# Designing a minibinder for a tRNA-binding protein

The target is a tRNA-binding protein from Alphaproteobacteria.

Target sequence: MSKDQIVYDDFAKIEIRIGRVVSVLPFERARNPSYKVEVDFGTFGRKWSSAQITSYAADELVGRLVSCVINMPPRNIAGFQSEILILGARNAAGEVKVLSPTQDVEIGGEVF

Starting binder: MTPEERKKRNLKWLNVFSEVIENSPIFSEEQKREAQKDLENWRAWAYEPYTKEDIIYDVSDFLAYKYADGDEEKAKKILRYLEREFEKKLKELQ

The predicted pose of the binder on its target:
Amino acid sequence: MSKDQIVYDDFAKIEIRIGRVVSVLPFERARNPSYKVEVDFGTFGRKWSSAQITSYAADELVGRLVSCVINMPPRNIAGFQSEILILGARNAAGEVKVLSPTQDVEIGGEVF
Amino acid sequence: MTPEERKKRNLKWLNVFSEVIENSPIFSEEQKREAQKDLENWRAWAYEPYTKEDIIYDVSDFLAYKYADGDEEKAKKILRYLEREFEKKLKELQ
Repeated sequence: MSKDQIVYDDFAKIEIRIGRVVSVLPFERARNPSYKVEVDFGTFGRKWSSAQITSYAADELVGRLVSCVINMPPRNIAGFQSEILILGARNAAGEVKVLSPTQDVEIGGEVF
Repeated sequence: MTPEERKKRNLKWLNVFSEVIENSPIFSEEQKREAQKDLENWRAWAYEPYTKEDIIYDVSDFLAYKYADGDEEKAKKILRYLEREFEKKLKELQ
């Protein structure tokens, strides 16, 4: 079922930035298979996420550019403070895949 | 289910937890106030496609480890207590 129509101001409130994955750690306490992921946004700092992206090997993620929402309140997941939302979509097998630019972009650059 | 229907459902489950916490004999009044503030983190994410089990476990685990003072067995007991009371209270509202 599709969502209701919005206006630009609704979209403009969402701060989406490109960051680079710098750390990927196991998250053993998570109920759903997850990593703890540290993302570098350059001048906007480094931030952590809990992300259900274990279909990737950890070394496939380190260094990858990812699109993230960075202006949400943190979320507690199994004792971990997840600060950001790494954006993704599911493939046909139901695996979450991250959203990355196809060409190089500036770290911390805003998605519009 | 629309995102708005999902939000309403998730908030209903979090409100059940709010009542479980408020009526709990195992938390002090100060702990109850802290836990109610902590629930706001989950309310801020109410659009998420949580299952009931995700919400039950995530909230119960957080509170259990927060108030167990590093005692793993105490944490497990608190976690089981909260999960059971949530299910009991949810059924009473039907």

All structures and effects on binding described here are computed predictions rather than measurements.

## Variant 1

Problem: The binder takes Y to N at position 57 (helix 3) and L to I at position 79 (helix 4). The starting design has no reliable pose, so neither old residue has known contacts. Is predicted binding worse or better?

Solution: Worse. The variant also lacks a reliable pose, leaving no contacts to explain the drop. The starting design remains the incumbent.

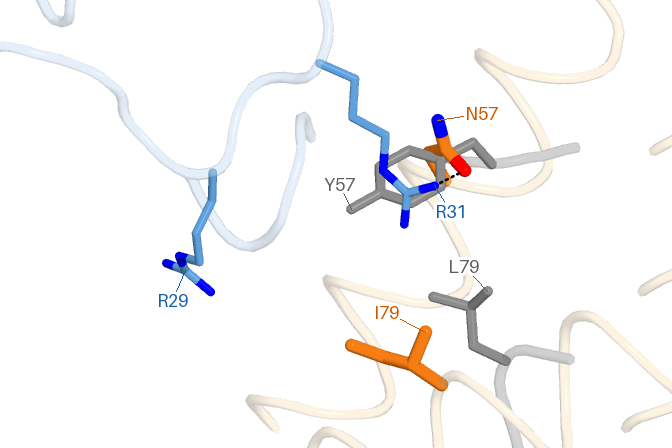
Y to N at position 57 and L to I at position 79 near target R29 and R31, with old side chains gray, new ones orange and target residues blue. Throughout, dashed lines are the polar contacts of just the one model drawn; some don't hold up in repeat predictions, and the text doesn't count them.

## Variant 2

Problem: The mutations are D to N at position 38 (helix 2) and F to M at position 62 (helix 3), again with no known contacts. Classify their effect on predicted affinity: enhancing, neutral or detrimental?

Solution: Enhancing, and this becomes the incumbent. A credible pose appears, with binder N38 and M62 against target strand residue N76, and N38 hydrogen bonding to its backbone. An amide that donates hydrogen bonds and a flexible methionine may both suit this strand.

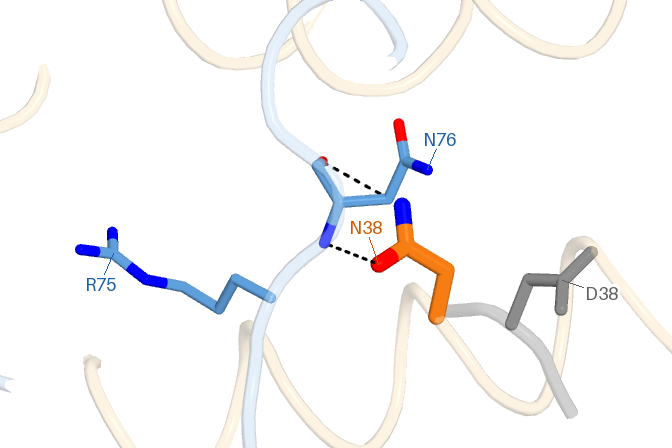
D to N at position 38, with target R75 and N76.

## Variant 3

Problem: Binder K89, in helix 4, has no lasting target contact. Judge K to R at position 89: does predicted binding drop?

Solution: No, it holds about steady. The arginine keeps the charge and finds no partner either. The incumbent stays.

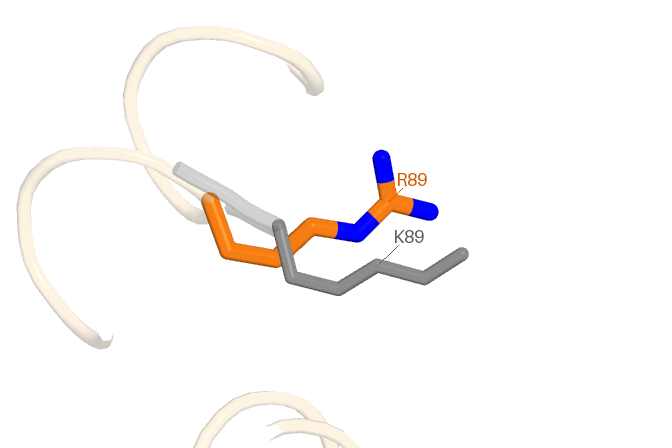
K to R at position 89, with no target residue near enough to draw.

## Variant 4

Problem: This variant combines V to I at position 16 (helix 1) with D to Q at position 54 and I to K at position 56 (helix 3). Of the old residues, only D54 engages the target, through a salt bridge to R31. Does this cost any predicted binding?

Solution: Yes, binding is lost, and the pose becomes uncertain. Removing the acid that pairs with target R31 may contribute, though the mutations cannot be separated. The incumbent stays.

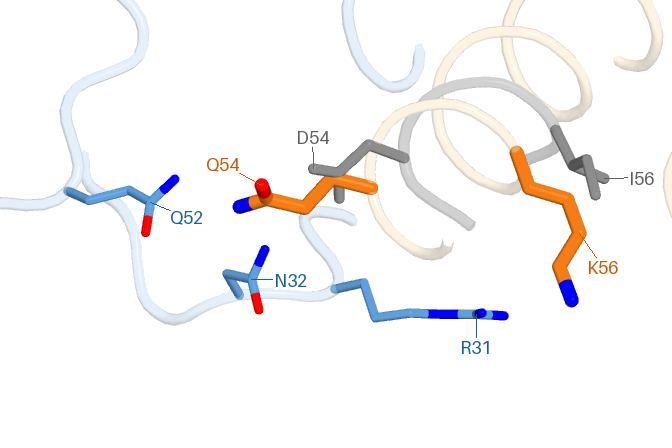
D to Q at position 54 and I to K at position 56, with target R31, N32 and Q52.

## Variant 5

Problem: In a binder loop, E48 has no stable contact and Y50 hydrogen bonds to target R75, while D54 pairs with target R31. Do E to F at position 48, Y to F at position 50 and D to Q at position 54 impair predicted binding?

Solution: Yes, it is impaired, and no dependable pose remains. Losing both the tyrosine hydroxyl and the aspartate charge plausibly loosens the hold on the target's arginines. The variant is discarded.

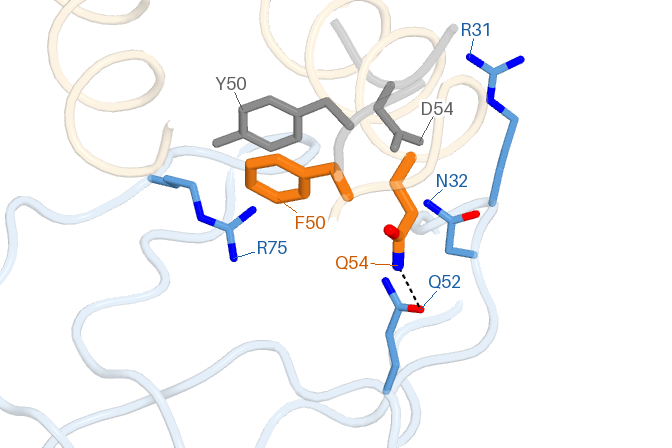
D to Q at position 54 and Y to F at position 50, with target R31, N32, Q52 and R75.

## Variant 6

Problem: In the incumbent, Y57 rests against target R31 and L79 has no steady partner. Say what Y to N at position 57 and L to I at position 79 now do to the predicted interaction.

Solution: They loosen it. The variant has no trustworthy pose, perhaps because the interface at this stage depends on the ring lying against target R31. The incumbent stays.

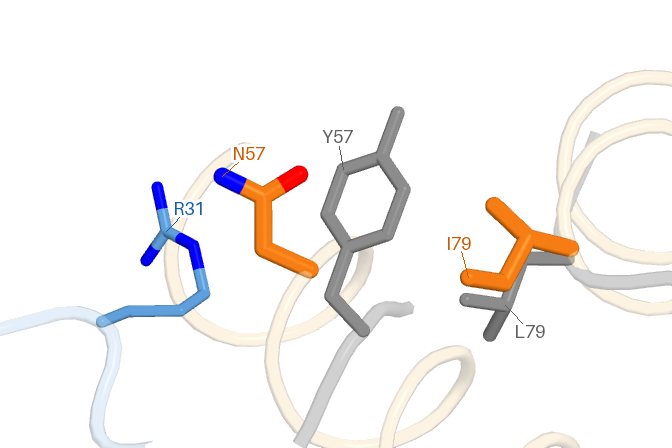
Y to N at position 57 and L to I at position 79 near target R31, with the variant overlaid on the earlier pose.

## Variant 7

Problem: Neither binder K66 (helix 3) nor E83 (helix 4) holds a target contact. Is predicted binding worse or better with K to L at position 66 and E to D at position 83?

Solution: Better, giving a new incumbent. L66 grazes target N76, while D83 stays unengaged. Binder E48 gains a salt bridge to target R75, as Y50 loses its bond there and N38 leaves target N76. Removing a positive charge near an arginine-rich surface may help, but the cause is unclear.

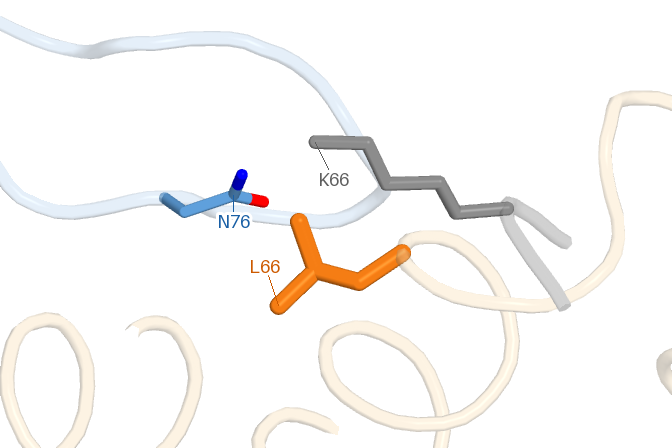
K to L at position 66 beside target N76, with the old binder overlaid on the new pose.

## Variant 8

Problem: Binder T2, in the N-terminal loop, lies against target M1, and Y65, in helix 3, against target R29. Are T to E at position 2 and Y to F at position 65 enhancing, neutral or detrimental to predicted affinity?

Solution: Detrimental. E2 still touches target M1 and adds a hydrogen bond to its backbone, while F65 contacts target R29 and G79. These contacts do not explain the decline. The incumbent stays.

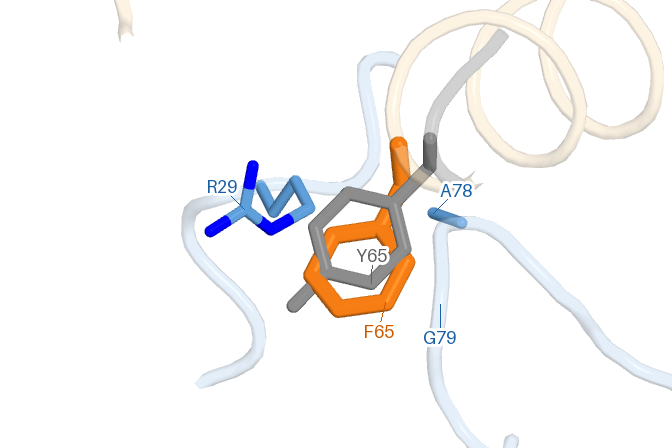
Y to F at position 65, with target R29, A78 and G79.

## Variant 9

Problem: Binder E48 pairs with target R75, Y57 leans on target R31, and L79 has no regular contact. Judge E to F at position 48, Y to N at position 57 and L to I at position 79: does predicted binding drop?

Solution: No, it climbs, and all three enter the incumbent. F48 gives up the salt bridge for nonpolar contact with target L85, and Y50 regains its bond to target R75. N57 touches target R31 and N32, hydrogen bonding to the latter, while I79 brushes R31. The mutations at 57 and 79 fared worse in variants 1 and 6, so their value probably depends on context, such as F48 or the mutations from variant 7.

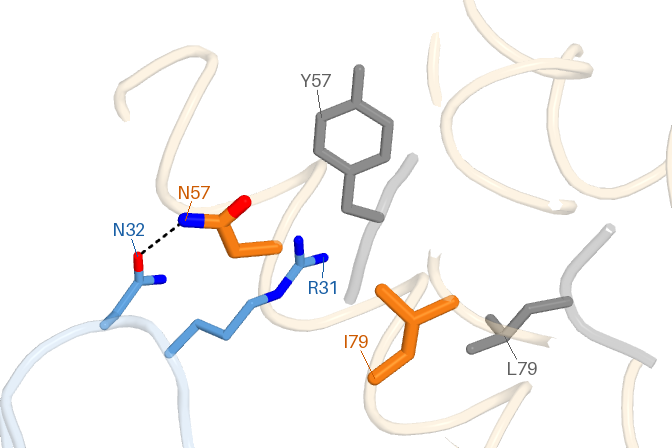
Y to N at position 57 and L to I at position 79, with target R31 and N32.

## Variant 10

Problem: Binder loop residue S28 has no steady contact, while N57 touches target R31 and N32 and hydrogen bonds to N32. Do S to T at position 28 and N to Y at position 57 cost any predicted binding?

Solution: Yes, they do. T28 finds no partner, and Y57 touches the same residues but loses the hydrogen bond, the likeliest cause. The incumbent stays.

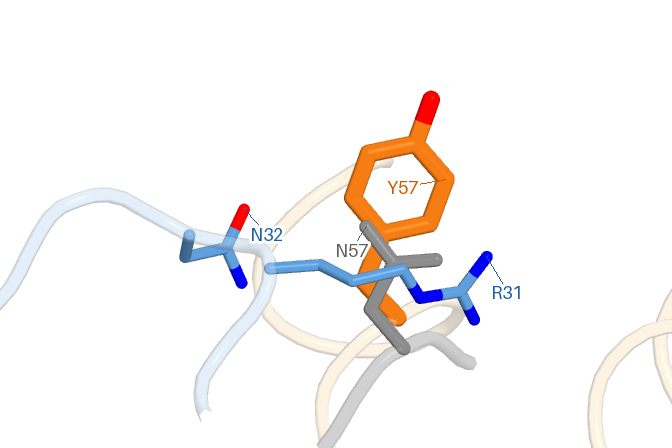
N to Y at position 57, with target R31 and N32.

## Variant 11

Problem: Binder V20, in helix 1, makes no lasting contact with the target. Does V to I at position 20 impair predicted binding?

Solution: No, it improves it, and I20 joins the incumbent. It has no steady target contact either, so the interface offers no explanation. The extra carbon might improve packing within the binder.

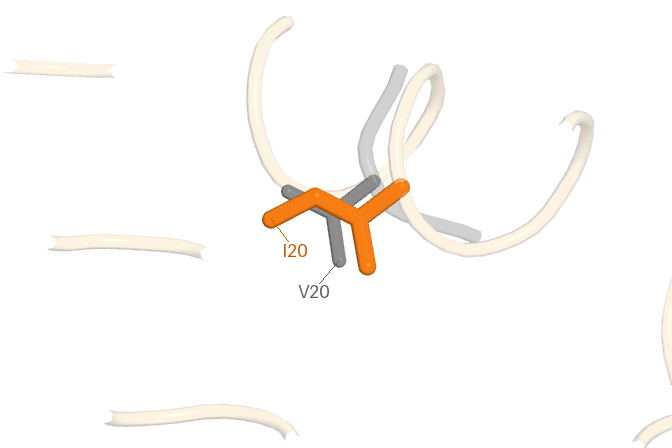
V to I at position 20, with no target residue near enough to draw.

## Variant 12

Problem: Binder I56, in helix 3, only grazes target R31. Say what I to R at position 56 does to the predicted interaction.

Solution: Nothing notable. R56 likewise skims target R31, and binder D58 gains contact with target I77. Tolerance of such different side chains suggests a peripheral position. The incumbent stays.

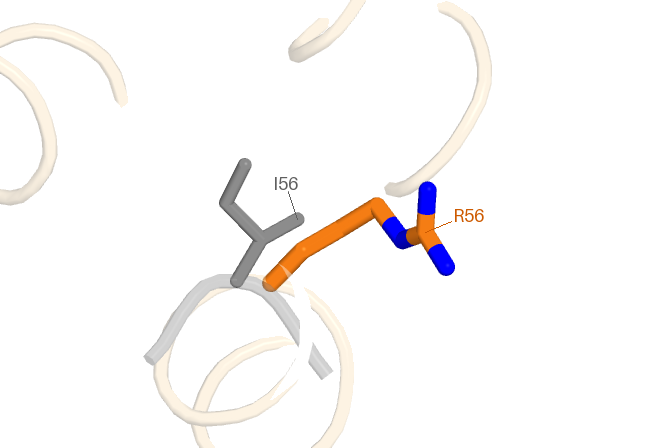
I to R at position 56, with no target residue near enough to draw.

## Variant 13

Problem: Binder loop residue Y47 lies against target K3, while N57 touches target R31 and hydrogen bonds to N32. Is predicted binding worse or better with Y to F at position 47 and N to Y at position 57?

Solution: Worse. F47 scarcely reaches target K3, and Y57 contacts target R31 and N32 without the hydrogen bond. Either loss could matter. Binder W42 gains target I77, but N41 slips off target P73. The incumbent stays.

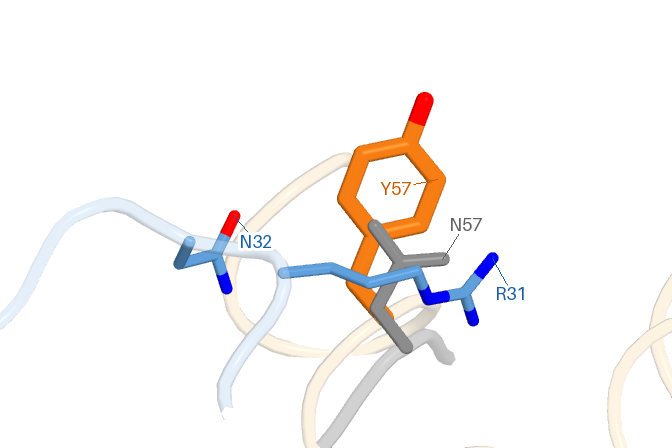
N to Y at position 57, beside target R31 and N32.

## Variant 14

Problem: Binder P3, in helix 1, brushes target M1; N57 engages target R31 and N32; and Y65 rests on target R29 and A78. Classify the predicted effect of P to R at position 3, N to Y at position 57 and Y to F at position 65: enhancing, neutral or detrimental?

Solution: Strongly detrimental. R3 hydrogen bonds to the backbone of target M1 but presses against the like-charged target K3, which binder Y47 no longer touches. Y57 again lacks the bond to target N32, F65 keeps its neighbors, and W42 gains target I77. Repulsion and the lost contacts may add up. The incumbent stays.

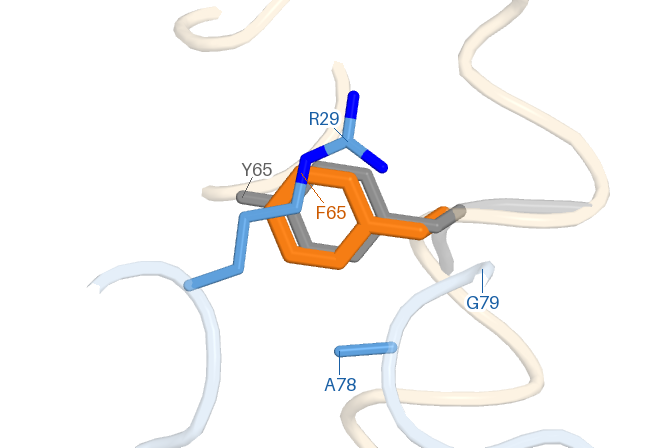
Y to F at position 65, with target R29, A78 and G79.

## Variant 15

Problem: Binder T2 lightly touches target M1, and F48 sits against target L85. Judge T to M at position 2 and F to V at position 48: does predicted binding drop?

Solution: Yes, sharply. M2 settles against target M1, but V48 appears too short to reach target L85, and binder Y47 loses target K3. Both losses could weaken the loop's grip. The incumbent stays.

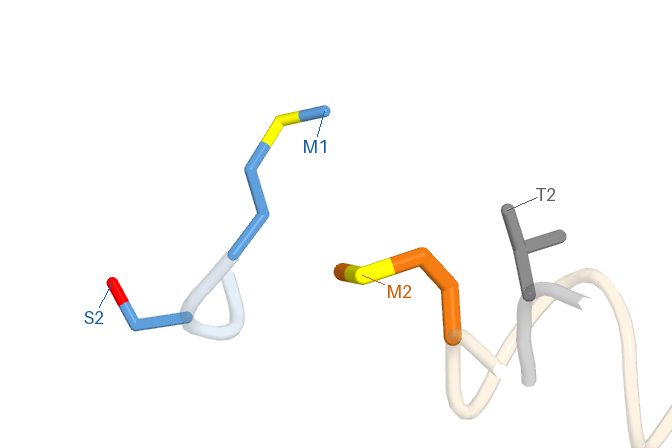
T to M at position 2, with target M1 and S2.

## Variant 16

Problem: Binder W42, in helix 2, lies against target R75 and hydrogen bonds to the backbone of target N76, which M62 also touches. Do W to L at position 42 and M to F at position 62 cost any predicted binding?

Solution: Yes, binding is lost. F62 still touches target N76, but L42, lacking the broad indole ring and its NH donor, holds no contact. Binder N41 loses target P73 and P74, and A44 loses P73, suggesting that the tryptophan anchors this helix. New hydrogen bonds from the P49 backbone to target R90 and from N57 to target R31 do not compensate. The incumbent stays.

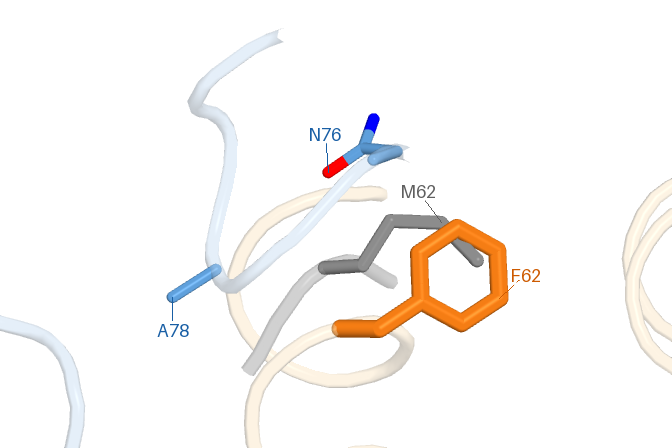
M to F at position 62, with target N76 and A78.

## Variant 17

Problem: Binder P3 makes only glancing contact with target M1. Does P to I at position 3 impair predicted binding?

Solution: Yes, severely. I3 lies against target K3 and binder Y47 loses that contact, although D58 gains target I77. Since the uncharged isoleucine shares this pattern with arginine in variant 14, displacing Y47 is a likelier common cause than repulsion. Proline may also help shape the start of the helix. The incumbent stays.

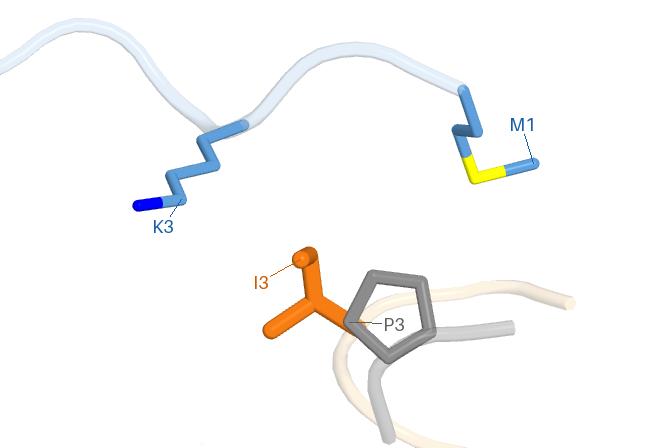
P to I at position 3, with target M1 and K3.

## Variant 18

Problem: Binder K8, in helix 1, has no steady contact, and D54 now hydrogen bonds through its backbone to target N32. Say what K to E at position 8 and D to Q at position 54 do to the predicted interaction.

Solution: They tighten it, and both enter the incumbent. Q54 keeps the backbone bond, rests against target Q52 and hydrogen bonds to Q52 and R90. Binder D58 also bonds to target Q52. Unlike in variants 4 and 5, there is no salt bridge at position 54 to lose, which may let the longer amide pay off. E8 finds no partner, but its charge could also help.

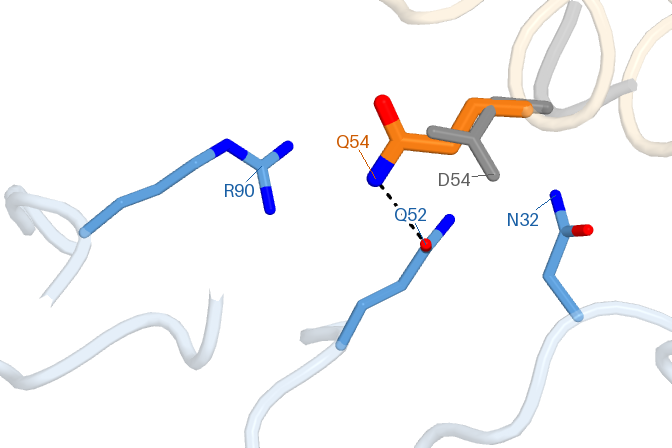
D to Q at position 54, with target N32, Q52 and R90.

## Variant 19

Problem: Binder A68 (helix 3) and K89 (helix 4) both lack stable target contacts. Is predicted binding worse or better with A to V at position 68 and K to R at position 89?

Solution: Neither; it is about unchanged. The new residues stay unengaged, which probably explains why, although binder Q54 no longer packs against target Q52. The incumbent stays.

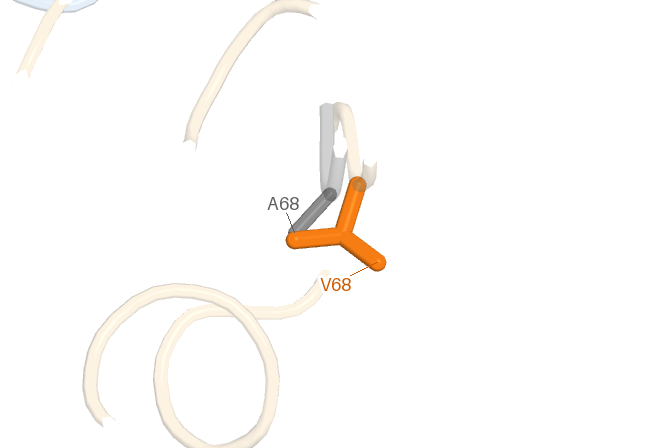
A to V at position 68, with no target residue near enough to draw.

## What the target wants

Variant 18 is the best overall, with a confidently modelled interface and far better predicted binding than the start. It carries the mutations from variants 2, 7, 9, 11 and 18.

Final binder: MTPEERKERNLKWLNVFSEIIENSPIFSEEQKREAQKNLENWRAWAYFPYTKEQIINDVSDMLAYLYADGDEEKAKKIIRYLDREFEKKLKELQ

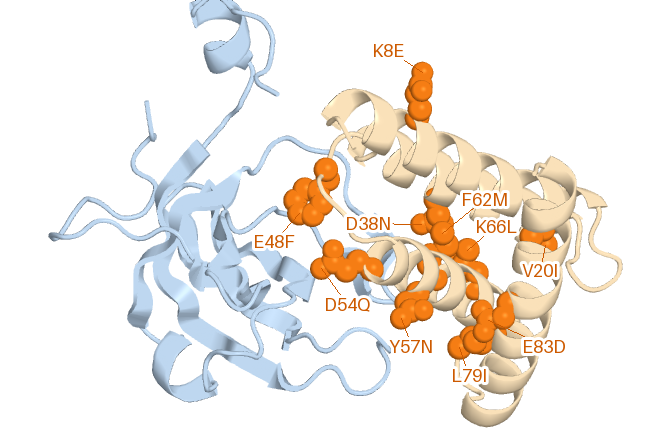
The final complex, with the target pale blue, the binder pale orange and side chains that differ from the start as orange spheres.

The predictions favor large aromatic residues along target M72 to I77 and L85. Binder W42 and W45 combine packing with hydrogen bonds to the target backbone, supported by N41, A44 and M62. F48 covers target L85, and the Y50 hydroxyl is well suited to its bond with target R75.

Around the target's R29 to N32 loop, they favor amides and acids. Binder N57 bonds to target N32, Q54 to Q52 and R90, and D58 to N32 and Q52. Binder D61 and D83 form salt bridges with target R31, as E72 does with R29, where Y65 also rests. Several of these positions are never mutated, so their importance is inferred from the model alone.

The predictions also favor keeping binder T2 and P3 and leaving Y47 against target K3, a contact lost in every steep decline. They weigh against replacing P3 with a bulkier residue, shrinking W42 or F48, or restoring tyrosine at position 57 once N57 bonds to target N32. Most of this evidence comes from combined mutations, and the same mutation can fare differently as the interface around it changes.